An aspartate on an exposed helix marked the site on our target, a DUF4180 domain-containing protein from Eubacteriales. The binder was a nanobody of 119 residues. Every structure and binding verdict here came from computation, and none from experiment.

Here is the target: MQSQIINKIPIVRSLESHITSGPAAMDVIASLRYETGASAVVLYKDCLDESFFRLSSKLAGEVLQKFVNYKMRLAIVGDFSHYTSKPLRDFICESNKGSQVGFWHTEEEALAWLNR

And here is the starting nanobody: QGQLVESGGGLVQPGGSLRLSCADAGSAFSGSYMAWYRQAPGKERELVARIGPSGSANYADFVKGRFTISRDNAKSTLYLQMNSLKPEDTAMYYCARESILLLRRPDYWGQGTRVTVSA

The predicted pose of the binder on its target:
């Protein structure tokens, strides 16, 4: 663990391979924890396979459960305005009221939410 | 610092198999993404396969199921099982440690082991 320079939250703007499974998410969390010691992360939407945003695929549940289990808070940055699914929109709205996972348009919004 | 040492290369006939190993004498293996890259004469280094700390693996399209990446964290050793080898697999093969903060690009390389596939 690095010393008192750990107050920065890592920002992952892309991954060469999208997160497509719970095990892939677990490896991302493990690598972030190892390299930075952080317990929160900003991921850009493009790091996630698009099926994440189709709740019937169950990818969101699988991935987010890893973030809960391994105690890594998550803010996802991107444009979510094009999604028409009511269950997805409701999930995003409810998530943003909590503290575990949030969906924000900008890095600044995401970081502000993670630091509250 | 990591010290990555590859082994297991050699001369093999088309259709043959080789198992590459990469031992990490340093301290960074178990928490890092690890990868195999290769470089054929006159070409740029290209990703062959990548594996995360807990074993999630990704492969380049040209692998087409012929190679398997694996790791043994207790032994700090990375492996590449190479089956159905073809002449176009002839290259230097490099072990690499990758950083998620560099968008999963190598921050450290081994010296390489040579694989030659010919009759």

Numbering runs sequentially along each chain, with no antibody scheme. That aspartate was D27, and at the start it took hydrogen bonds from binder S54 and S56 in CDR2, while binder Y33 and P53 rested against it. In CDR3, I100 lay against target L15, V28, S31 and L32, and S99 hydrogen-bonded to target E35. Each trial was compared with the baseline, meaning the best design up to that point.

## Trial 1: L103S

Against the starting design, L103S in CDR3 was predicted to bind far better. The leucine had only grazed target R13 and S14. Serine hydrogen-bonded to both the side chain and backbone of S14, and its own backbone paired with that of target E16. A small polar residue apparently suited this loop, even though binder R50 lost its salt bridge to E16. This became the baseline.

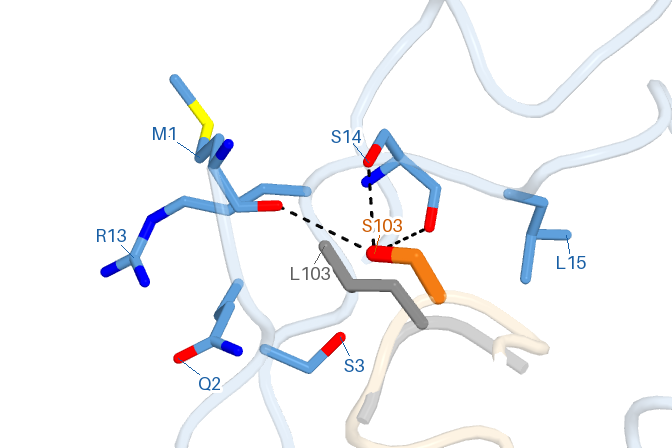
L103S beside target R13, S14 and L15, with the old side chain gray, the new one orange and target residues blue. Here and below, any dashes link polar atoms that lie close in one sampled model; only those that persist from model to model count as bonds in the text.

## Trial 2: R104S

With R104S in place next door, the modelled binder plausibly bound better. Arginine had leaned on target L15 and hydrogen-bonded to the S17 backbone, whereas serine hardly reached the target. Binder N58 now settled against S17. Perhaps a long side chain cost more here than its contacts repaid. The mutation was kept.

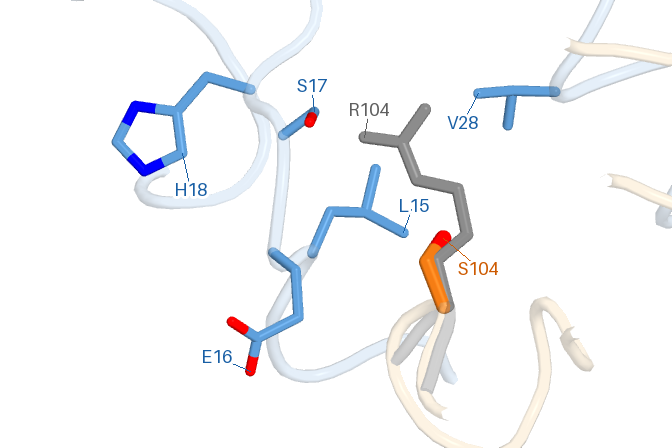
R104S near target L15, E16 and S17.

## Trial 3: S54G, S104G and R105K

Together, S54G, S104G and R105K rendered the binder more potent in predicted binding. In CDR2, G54 gave up a side-chain hydrogen bond to target D27 but kept the backbone one. In CDR3, G104 stayed at the fringe, and K105 lay against target E16 as arginine had. The contacts did not explain the gain, and no single mutation could claim it. All three entered the baseline.

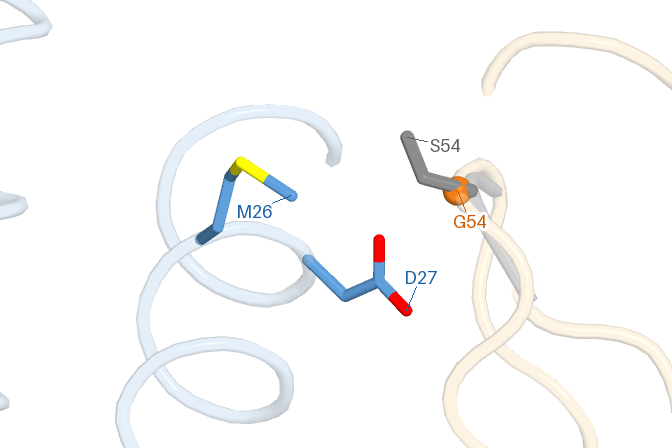
S54G beside target M26 and D27.

## Trial 4: A28F, Y33W and S99N

With A28F, Y33W and S99N in place, the binder underperformed the baseline in the prediction. In CDR1, F28 lost alanine's contact with target Y34, and W33 kept target D27 but let go of V28 and S31. In CDR3, N99 lost the hydrogen bond to target E35. Any of these might have mattered, and none was kept.

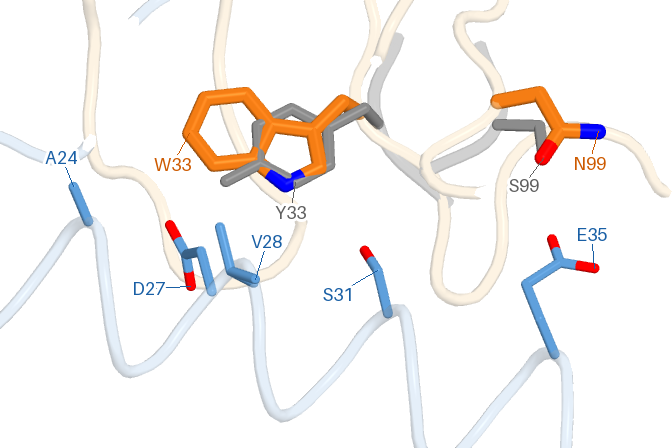
Y33W and S99N with target D27, V28, S31 and E35.

## Trial 5: G52S

Set against the baseline, G52S in CDR2 was computed to be far worse, and was dropped. Glycine had scarcely met target D27, while serine pressed against it and formed a hydrogen bond. However, binder G55 lost its bond to D27, and binder R50 its bond to target S17. The added side chain may have disturbed a closely fitted loop.

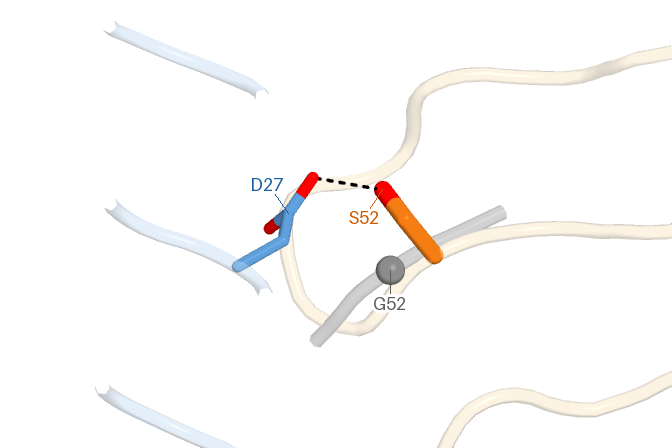
G52S beside target D27.

## Trial 6: L101F

With L101F in CDR3, the binder was expected to bind far worse, so leucine stayed. Leucine had rested on target T36, and phenylalanine reached P10, V12, L32 and E35 as well. Meanwhile binder I100 lost target V12, and binder S56 lost target P23. The ring possibly made room for itself at the expense of the wider fit.

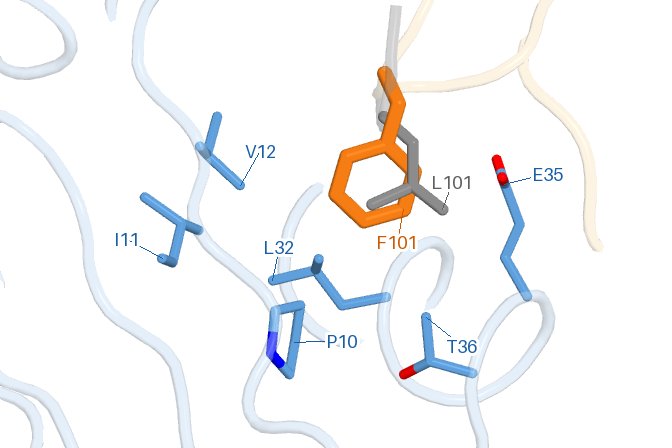
L101F among target P10, V12, L32, E35 and T36.

## Trial 7: P53V, S56T and K105E

P53V, S56T and K105E rendered the binder less potent in predicted binding. In CDR2, V53 drew away from target D27, although T56 kept serine's hydrogen bonds to it. In CDR3, E105 put a negative charge beside target E16. Repulsion was a reasonable suspect, but it was never isolated. The set was discarded.

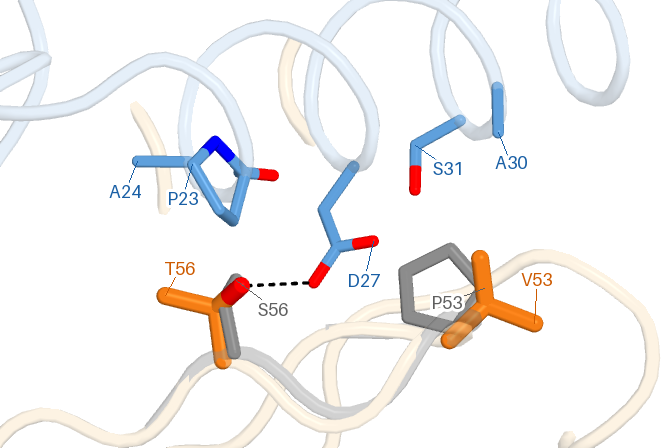
S56T and P53V with target P23, A24, D27 and A30.

## Trial 8: S56L, S99R and L101Y

Carrying S56L, S99R and L101Y, the modelled binder fell far short of the baseline. L56 traded hydrogen bonds to target D27 for contact with A24. R99 lay against target E35 without serine's hydrogen bond, and Y101 touched E35 as well as T36. Both the lost bonds and another ring at 101 could have hurt. None was carried forward.

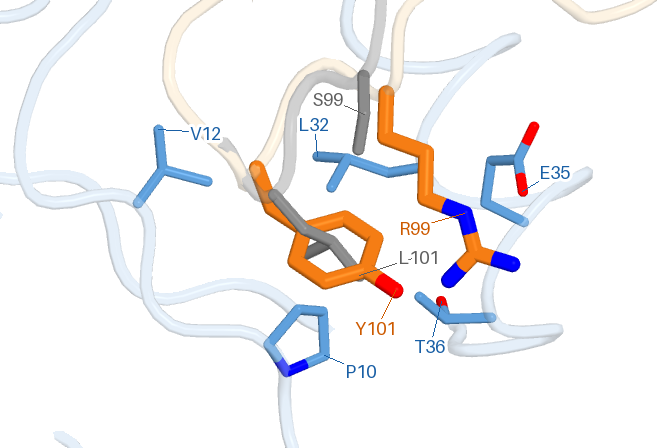
L101Y and S99R near target L32, E35 and T36.

## Trial 9: Y33D

Compared with the baseline, Y33D in CDR1 was predicted to be far worse, and was dropped. Tyrosine had covered target D27, V28 and S31. With aspartate, the binder could not be placed reliably, so we had no new contacts to read. Removing the ring and bringing an acid near D27 were both plausible causes.

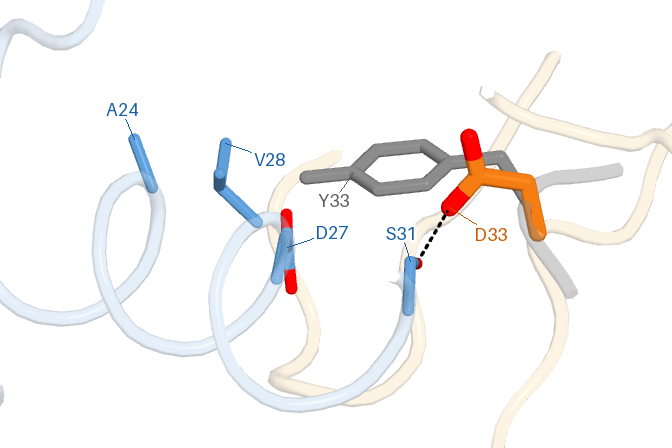
Y33D with target A24, D27, V28 and S31.

## Trial 10: L101I

With L101I in place, the modelled binder plausibly bound about the same. Isoleucine exchanged leucine's contact with target T36 for backbone hydrogen bonds to target S3 and E35. This CDR3 position seemed to accept another aliphatic residue of equal size. The baseline kept leucine.

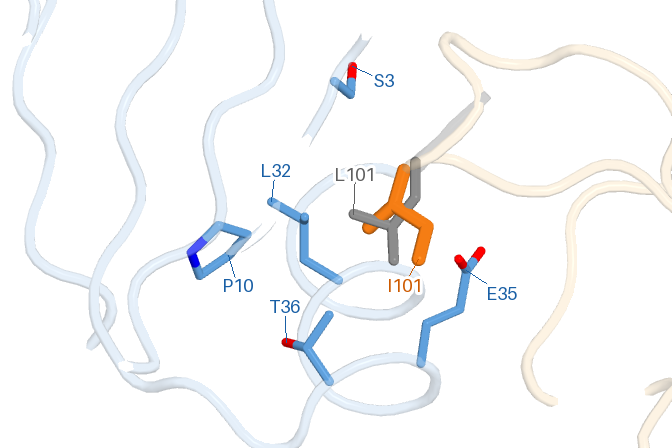
L101I near target S3, E35 and T36.

## Trial 11: Y33L

Y33L rendered the binder far less potent in predicted binding. Leucine met target A30 in place of D27, V28 and S31, and the whole nanobody sat differently. Hydrophobicity alone was apparently not enough to hold CDR1 in position on the helix, and tyrosine stayed.

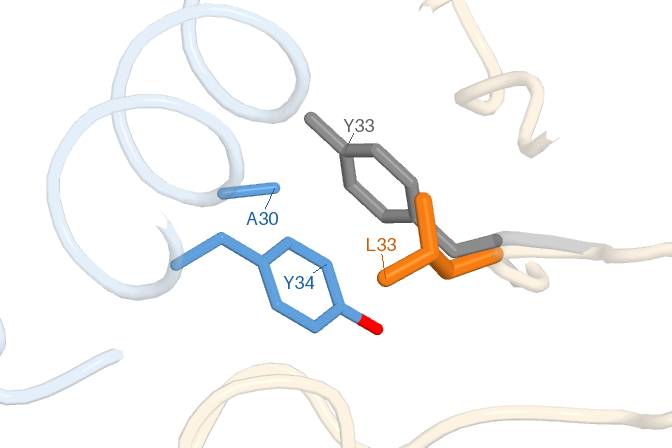
Y33L near target A30 and Y34, with the old binder laid onto the new pose.

## Trial 12: Y33E, N58S and S103N

With Y33E, N58S and S103N, the binder was computed to underperform the baseline. E33 only brushed target S31, and S58 in CDR2 loosened the contact with target S17. N103 still bonded to target S14 and E16 and added hydrogen bonds to M1 and S3. Losing the tyrosine may have outweighed those additions. The set was not kept.

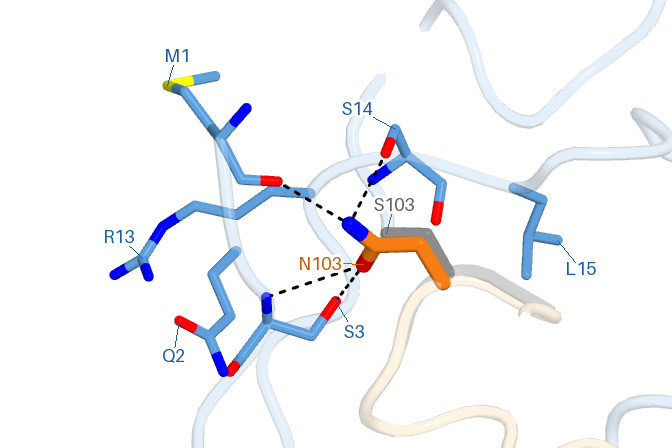
S103N beside target M1, S3 and S14.

## Trial 13: G31V, G55R and I100L

Relative to the baseline, G31V, G55R and I100L gave worse predicted binding. V31 in CDR1 settled against target Y34, while R55 in CDR2 lost the backbone bond to target D27. In CDR3, L100 kept target L32 and E35 but shifted from V12 and L15 toward V28 and S31. Shape may have mattered in that hydrophobic patch, though the effects could not be separated. All three were dropped.

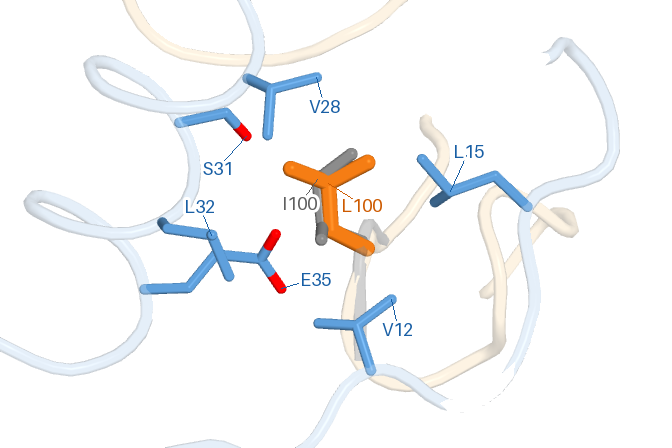
I100L among target V12, L15, V28, S31 and L32.

## Trial 14: A28L, N58Q and L101N

With A28L, N58Q and L101N in place, the binder was expected to bind worse. L28 lost target Y34, as phenylalanine had, and Q58 only skimmed the target loop around S17. N101 left target T36 and hydrogen-bonded to E35. The new polar contacts apparently did not make up for the lost packing, and the baseline stood.

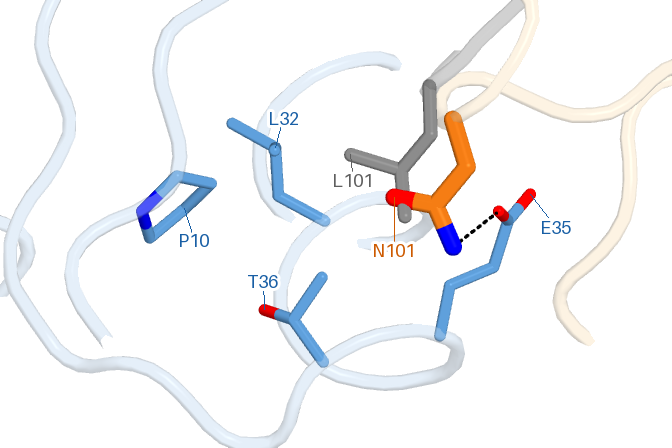
L101N near target E35 and T36.

## Trial 15: G55H

G55H left the binder neither more nor less potent in predicted binding. Histidine lost glycine's backbone hydrogen bond to target D27, which suggested that this CDR2 bond was dispensable and that its loss alone did not explain the earlier setbacks. Glycine was retained.

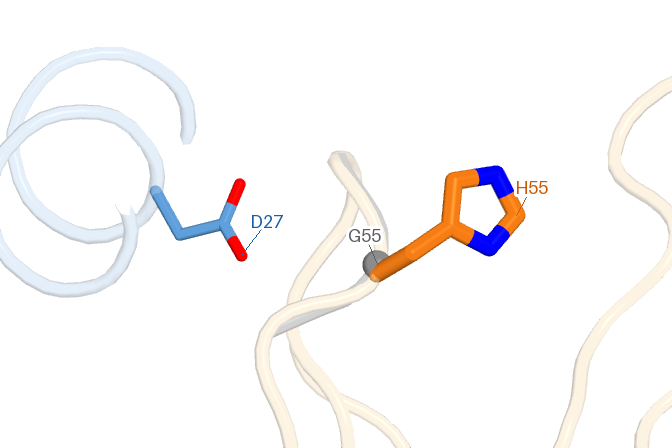
G55H beside target D27.

## Trial 16: S27M

With S27M in CDR1, the modelled binder matched the baseline. Serine had only glanced off target Y34, and methionine found no lasting contact, as one might expect at the edge of an interface. The mutation was not kept.

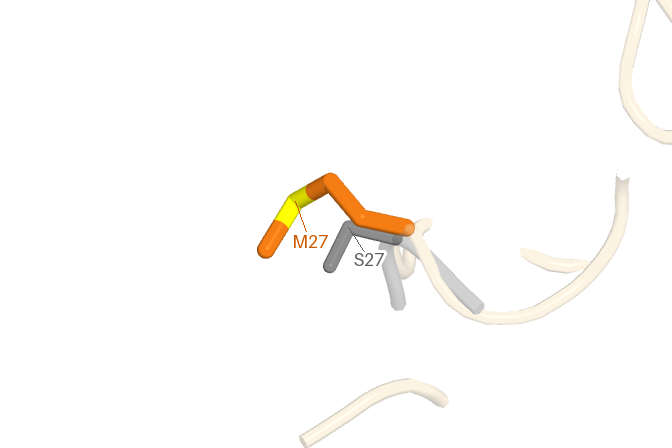
Binder mutation S27M, with no target residue close enough to draw.

## Trial 17: S99L

Against the baseline, S99L in CDR3 was predicted to be about equivalent. Leucine rested on target E35 where serine had hydrogen-bonded, and the backbone of binder L101 picked up a bond to E35, possibly compensating. Serine stayed.

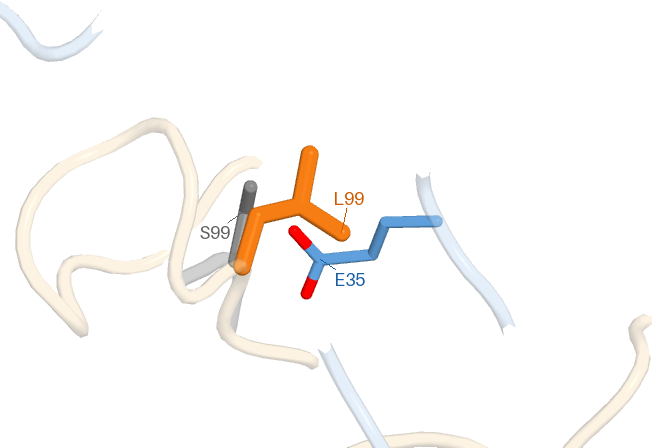
S99L beside target E35.

## Trial 18: G104E

With G104E in CDR3, the binder was expected to bind far worse. Unlike glycine, glutamate lay against target L15 and S17 and hydrogen-bonded to the backbone of E16 and S17. But binder S103 lost its backbone pairing with E16. As with arginine, a long side chain seemed to suit this spot poorly, and an acid near E16 may have added to the cost. Glycine stayed.

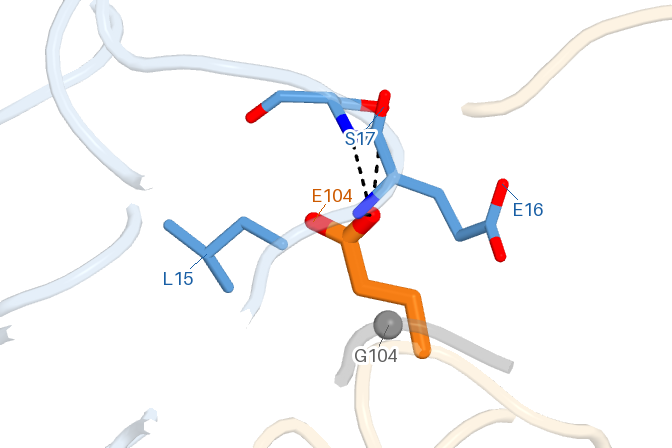
G104E beside target L15, E16 and S17.

## The overall design and its lessons

The best design was the one from trial 3, carrying S54G, L103S, R104G and R105K. It was predicted to bind far better than the start, with a confidently modelled interface.

Here is its sequence: QGQLVESGGGLVQPGGSLRLSCADAGSAFSGSYMAWYRQAPGKERELVARIGPGGSANYADFVKGRFTISRDNAKSTLYLQMNSLKPEDTAMYYCARESILLSGKPDYWGQGTRVTVSA

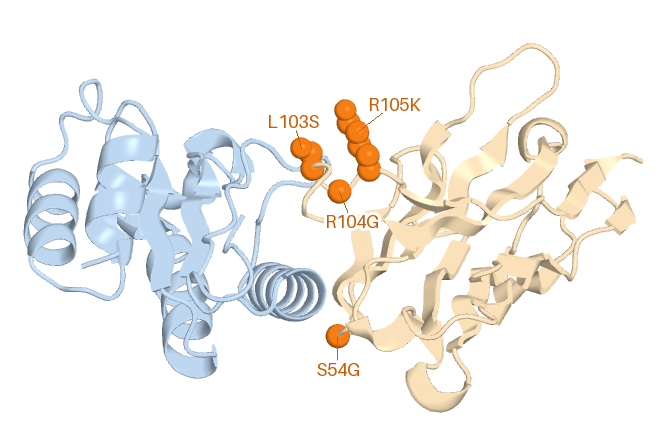
The whole final complex, with the target pale blue, the binder pale orange and side chains that differ from the start as orange spheres.

So what did this target want? Along its helix, the predictions favored tyrosine at binder position 33, covering target D27, V28 and S31. They also favored a compact CDR2 around D27, with glycine at 52, P53 packing, and G54 and S56 supplying hydrogen bonds. In CDR3, I100 covered target V12, L15 and L32, and position 101 did best with leucine or isoleucine.

At the target loop from S14 to S17, the clearest predicted gain came from serine at binder position 103, followed by a small residue at 104. Binder R50 and N58 met S17, and K105 sat against E16. Binder positions 27, 55 and 99 each tolerated the one substitution tried alone.

The predictions argued against replacing Y33, enlarging G52, or putting a ring at 101 or a long charged residue at 104, and less firmly against an acid at 105. Several of those mutations added contacts of their own, yet the predictions favored side chains that left their neighbors' fit intact.